Researcher: A phenylalanine sits on a strand of TusB, the tRNA 5-methylaminomethyl-2-thiouridine synthase from Desulfovibrio, with an acidic helix end nearby. We have a nanobody against that surface, numbered sequentially like the target.

Target: MLFLLHTSRTEGLEELRILGGDEDKAVLLVGDAVYLGLPGQVDVFETLGVDAVFAARDAVSVRGVVPAEAVAVLGYDGMAKLILDDHDQVISL

Starting nanobody: QVQLQESGGGLVQAGGSLRLSCAASGSISSYNVRGWYRQAPGKQREFVAISHRSYTSYAGSVKGRFTISRDNAKNTVYLQMNSLEPEDTAVYYCNVDTRSGDYWGQGTQVTVSA

Predicted starting complex, target first:
């Protein structure tokens, strides 16, 4: 299950645990959400049972964000892998 | 710089199995995304599978038949392909996506005969 996050707001992130249930979860950070990938911020996703965190390269670069080492930074082709090819379970929050 | 080499391709009858390997050399980390893509003659290259940490994802056409796995100590990613169909015939490419960009192997041919 892939969750798309568009803002740096943390309100409603508990929905990830509820909507994801016991399935493997991944988060893709786009736009302002890339700030959630920073060291110290990203730890919230582990408490929500998220298995992987990805961030859009363009969003990271434009904002000068250096995400935590465990965050995978993806270009256009990498985001297409997640969004367009994993069609069954993509949820925008 | 990262260099990738695929192996394990070949000719197999429908219903058969193959295991592809992709050995990486150079500067990679266990946090880099590993992937498999394929390209059939006259078609665009298409996604097959990815692995990042414990997360895996598959193209709908290969779910339940293909399994991506990795051995970080050997810098190697695998694709186990079961229940092969003629439509799986393609050149299979491995890919590593890093923060500085992505890297591709030279490809290995998989041919599935009816």
């Amino acid at each position: 299950m892939l969750f798309l996050l568009h803002t740096s707001r943390t309100e409603g992130l508990e929905e990830l645990r509820i909507l994801g249930g016991d399935e493997d979860k991944a988060v893709l950070l786009v736009g302002d959400a890339v700030y959630l990938g920073l060291p110290g911020q990203v730890d919230v996703f582990e408490t929500l049972g998220v298995d992987a965190v990805f961030a859009a390269r363009d969003a990271v670069s434009v904002r000068g964000v250096v995400p935590a080492e465990a965050v995978a930074v993806l270009g256009y082709d990498g985001m297409a892998k997640l969004i367009l090819d994993d069609h069954d379970q993509v949820i925008s929050l | 710089q990262v260099q990738l080499q695929e192996s394990g391709g070949g000719l197999v009858q429908a219903g058969g199995s193959l295991r592809l390997s992709c050995a990486a050399s150079g500067s990679i980390s266990s946090y880099n995304v590993r992937g498999w893509y394929r390209q059939a003659p006259g078609k665009q290259r298409e996604f097959v599978a990815i692995s990042h940490r414990s997360y895996t994802s598959y193209a709908g056409s290969v779910k339940g038949r293909f399994t991506i796995s990795r051995d970080n100590a050997k810098n190697t990613v695998y694709l186990q392909m079961n229940s092969l169909e003629p439509e799986d015939t393609a050149v299979y490419y491995c890919n590593v996506d890093t923060r500085s960009g992505d890297y591709w192997g030279q490809g290995t041919q998989v041919t599935v005969s009816a």

How do they meet?

Modeller: The structures and binding outcomes here are all computed predictions, not measurements. The binder's V33, H52 and Y55 gather around that phenylalanine, target F54, while its Y31 rests on the target's E69 and A70. CDR3 engages target R57, and framework residues Y37 and F47 lie against target K81 and D85.

Researcher: What does R53V/S57N do, in CDR2?

Modeller: The pair is predicted to be beneficial and becomes the current lead. Binder position 53 gives up its packing on target A70. Position 57 trades a hydrogen bond to target D86 for light contact with D85, D86 and H87. These contacts don't explain the gain, and neither substitution can be credited alone.

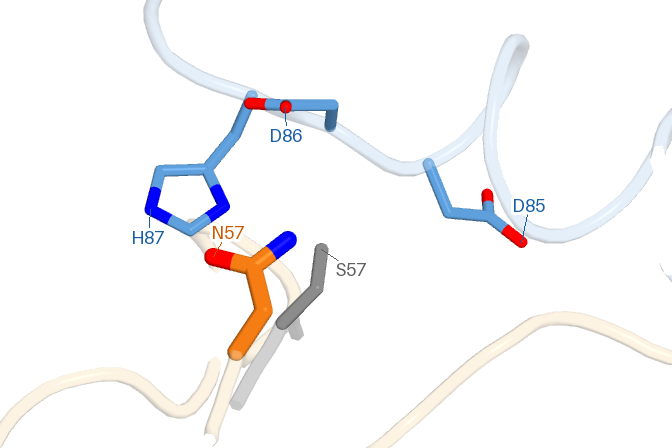
S57N beside target D85, D86 and H87, with the old side chain gray, the new one orange and target residues blue. These views use one predicted model apiece and draw its polar contacts as dashes; some don't hold up in repeat predictions, and the text doesn't count them.

Researcher: And Y55A/Y58V, in the same loop?

Modeller: That variant comes out far behind in the prediction, with no reliable binding arrangement. Binder Y55 had covered target D24, A26, D51, A52 and F54, while Y58 had no persistent contact. Losing the broad ring is the likelier cause, though the pairing leaves that unproven.

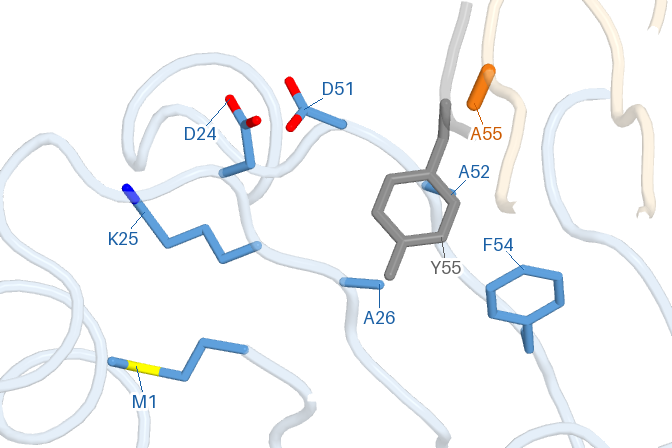
Y55A with target M1, D24, K25, A26, D51, A52 and F54.

Researcher: What about S54T, also in CDR2?

Modeller: It is predicted to be neutral, so serine stays. The serine only grazes target D51, and threonine holds no steady contact. A salt bridge appears between binder D102 and target R57, without evident benefit.

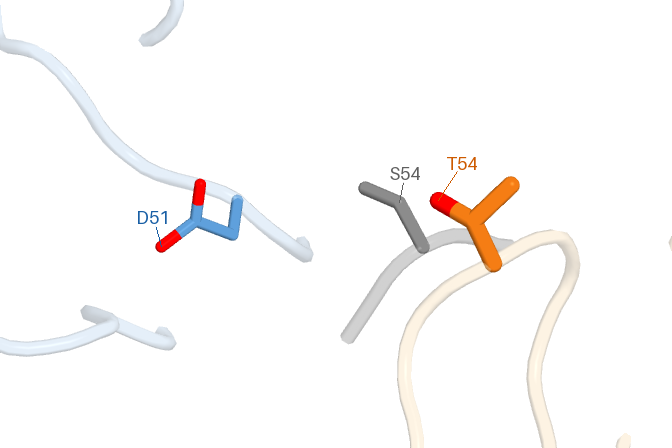
S54T near target D51.

Researcher: How does Y31R fare in CDR1?

Modeller: It is expected to be a much weaker binder. The tyrosine had rested on target E69 and A70, and with arginine the complex can't be placed confidently. A nearby glutamate apparently isn't enough to make a positive charge welcome.

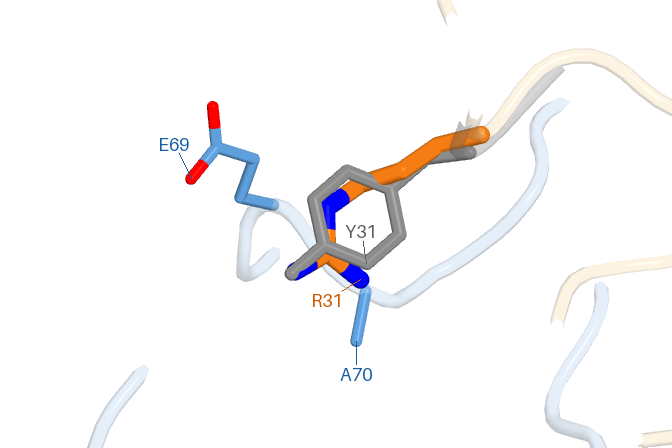
Y31R with target E69 and A70.

Researcher: And V33L, further along CDR1?

Modeller: This one comes out ahead in the prediction and is carried forward. Leucine keeps valine's contact with target F54 and also reaches L74, plausibly filling that hydrophobic patch better. Elsewhere, binder Y37 gains a hydrogen bond to target D86, and binder D97 and D102 form salt bridges with target K81. The D97 bridge to R57 goes, as does Y55's packing on F54.

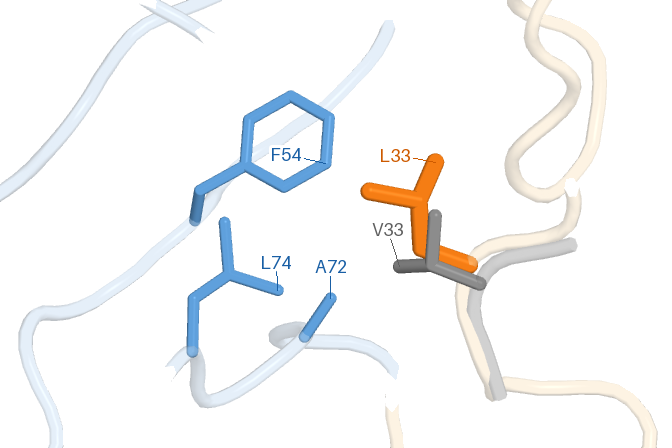
V33L with target F54, A72 and L74.

Researcher: What happens with D102N in CDR3?

Modeller: The prediction is for a stronger binder, making this the current lead. The aspartate paired with target K81 but also sat near the negative D77. Asparagine merely brushes K81, so relief of repulsion may outweigh the lost salt bridge. Binder Y37 now hydrogen-bonds to K81 and packs against D86, although the D97 bridge to K81 and the L33 contact with L74 disappear.

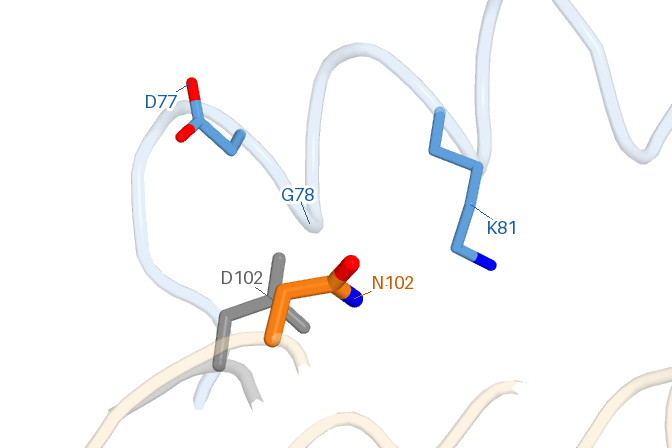
D102N with target D77, G78 and K81.

Researcher: And G101I next door?

Modeller: It is predicted to be strongly deleterious. Glycine had no lasting contact, and isoleucine only skims target R57. The binder shifts, Y37 loses its new contacts with target K81 and D86, and Y55 leaves target D24. The loop may need glycine's flexibility or small size.

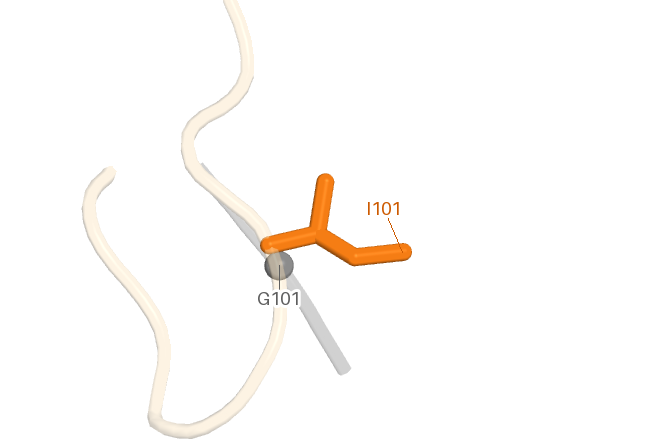
G101I in the superposed binders, with no target residue close enough to draw.

Researcher: What does S30N do in CDR1?

Modeller: The prediction is essentially unchanged, and the current lead stands. Neither side chain makes a steady contact with the target, which probably explains the indifference.

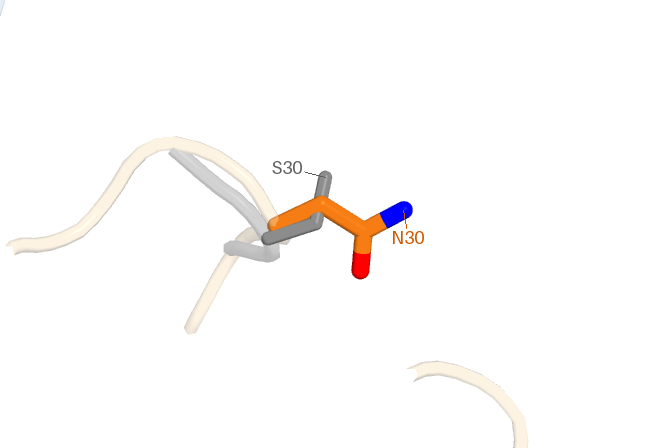
S30N, with no target residue within drawing distance.

Researcher: How about Y31W?

Modeller: It falls behind in the prediction. Tryptophan fails to keep tyrosine's contacts with target E69 and A70, and binder H52 loses its packing on A52 and its hydrogen bond to the A70 backbone. A new salt bridge from binder R45 to target D85 doesn't compensate. The larger ring may fit poorly against this loop.

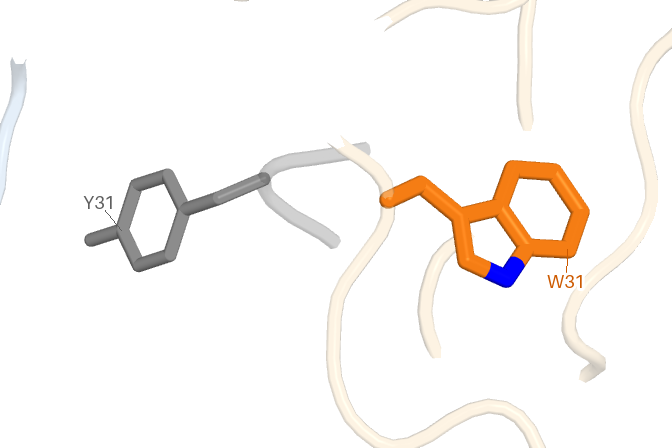
Y31W in the superposed binders, with no target residue near enough to show.

Researcher: And Y31I?

Modeller: Expect a far weaker binder, according to the model. Isoleucine also leaves target E69 and A70, and binder H52 loses both its bond to A70 and its packing on A72. Binder N32 picks up A72 and Y55 bonds to the target's M1 backbone, but hydrophobicity alone seems insufficient at position 31.

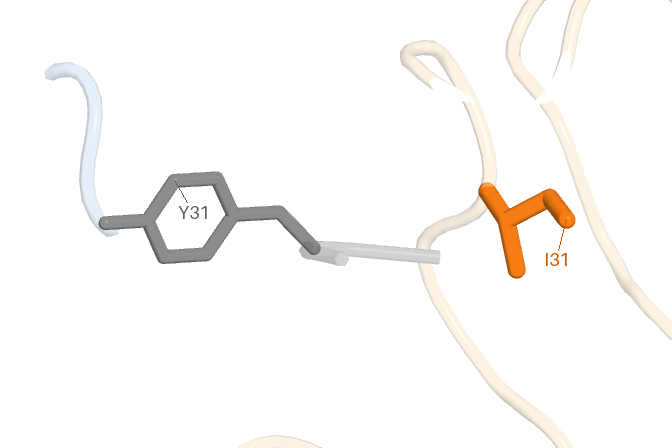
Y31I in the superposed binders, with no target residue in range.

Researcher: What about N57Q in CDR2?

Modeller: That is predicted to be deleterious. In the current lead, asparagine hydrogen-bonds to the backbone of target D86. Glutamine lies against H87 instead, and binder Y37 stops packing on D86, though binder R99 gains a bond to the target's V71 backbone. The extra methylene probably carries the amide past its partner.

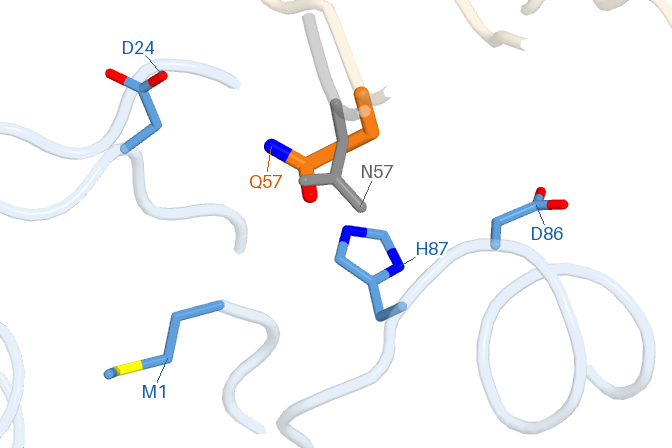
N57Q with target M1, D24, D86 and H87.

Researcher: And N95K, at the base of CDR3?

Modeller: It lands far behind in the prediction, and no dependable pose emerges. The asparagine lightly touches target K81, so a lysine here could bring both crowding and like-charge repulsion.

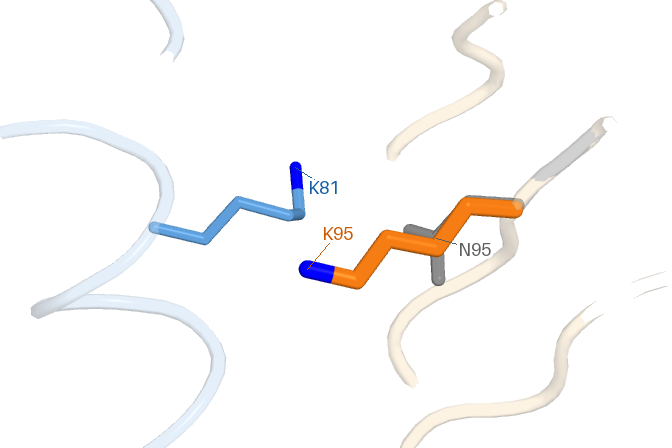
N95K, overlaid on the earlier complex, with target K81.

Researcher: What does Y31A do?

Modeller: It is predicted to be neutral, so tyrosine is retained. Alanine keeps the contact with target A70 and drops the one with E69. The ring therefore looks dispensable, and arginine, tryptophan and isoleucine presumably suffer from what they introduce.

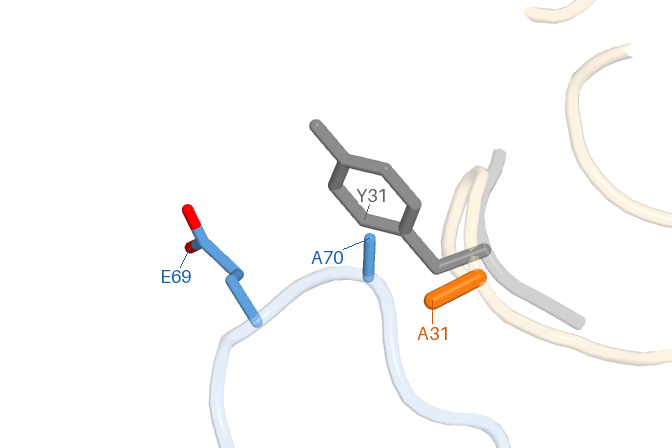
Y31A with target E69 and A70.

Researcher: And Y31D/Y55K together?

Modeller: The combination is predicted to be severely deleterious, leaving no credible pose. Aspartate puts a negative charge where tyrosine met target E69. Lysine replaces a ring that spanned target D24, K25, A26, D51, A52 and H87 and hydrogen-bonded to H87. Either could be responsible.

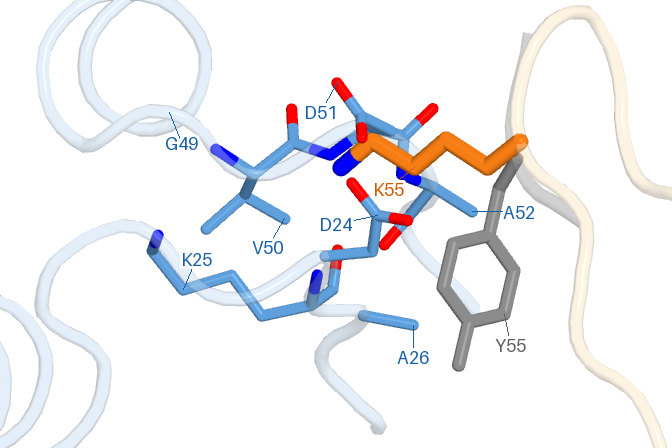
Y55K, overlaid on the earlier complex, with target D24, K25, A26, G49, V50, D51 and A52.

Researcher: How does D97G fare in CDR3?

Modeller: It comes out well behind in the prediction, by a large margin. The aspartate lay against target L74, whereas with glycine the binder docks differently and this position just grazes D51. The aspartate had already lost its salt bridges, so its packing or its support of the loop may be what matters.

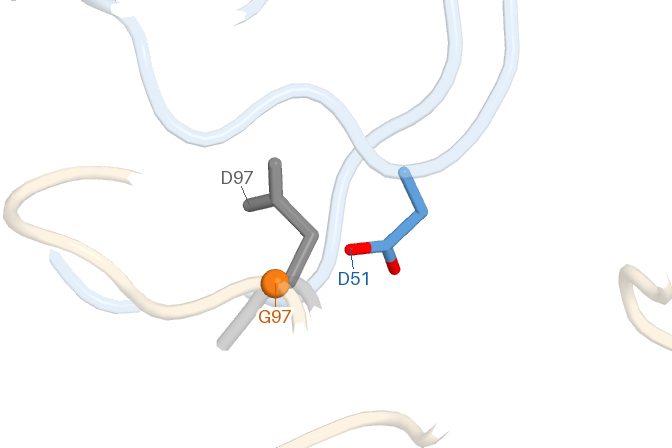
D97G in the superposed binders, with target D51.

Researcher: And L33G in CDR1?

Modeller: That variant is expected to bind much more weakly, with no convincing placement on the target. Glycine removes the side chain that met target F54. Together with the valine and leucine results, this suggests the position needs hydrophobic bulk.

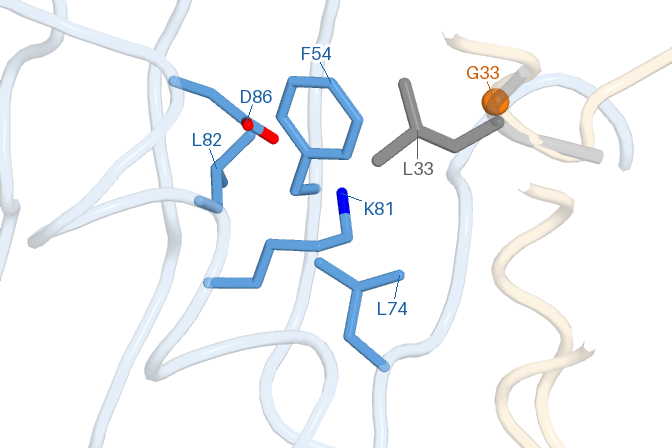
L33G, overlaid on the earlier complex, with target F54, L74, K81, L82 and D86.

Researcher: Which design is best overall?

Modeller: The one carrying V33L/R53V/S57N/D102N. It comes out far ahead of the start in the prediction, although its modelled interface is only moderately confident.

Final nanobody: QVQLQESGGGLVQAGGSLRLSCAASGSISSYNLRGWYRQAPGKQREFVAISHVSYTNYAGSVKGRFTISRDNAKNTVYLQMNSLEPEDTAVYYCNVDTRSGNYWGQGTQVTVSA

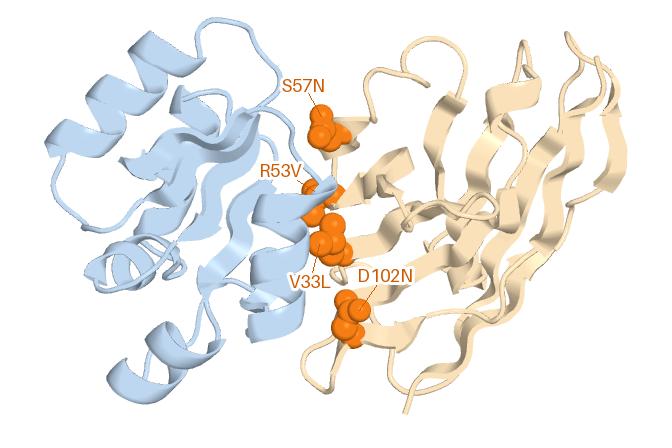
The final complex, with the target pale blue, the binder pale orange and side chains that differ from the start as orange spheres.

Researcher: So what does this target want from a binder?

Modeller: The predictions favor covering target F54 with a leucine at binder position 33, alongside H52, which also bonds to the A70 backbone. They favor keeping the broad Y55 ring across the neighboring strands and loops, though it was only ever replaced in paired substitutions. At the target's K81 to D86 helix, the preferred arrangement has the aromatic Y37 and F47, a short amide at 57 and neutral asparagine at 102. CDR3 does best keeping D97 against target L74 and glycine at 101, with R99's backbone bonded to target R57.

Position 31 accepts tyrosine or alanine, and the conservative substitutions at 30 and 54 make little difference. The predictions argue against arginine, tryptophan or isoleucine at 31, glutamine at 57, lysine at 95, isoleucine at 101, a negative charge near target D77, and stripping the side chain from 33 or 97.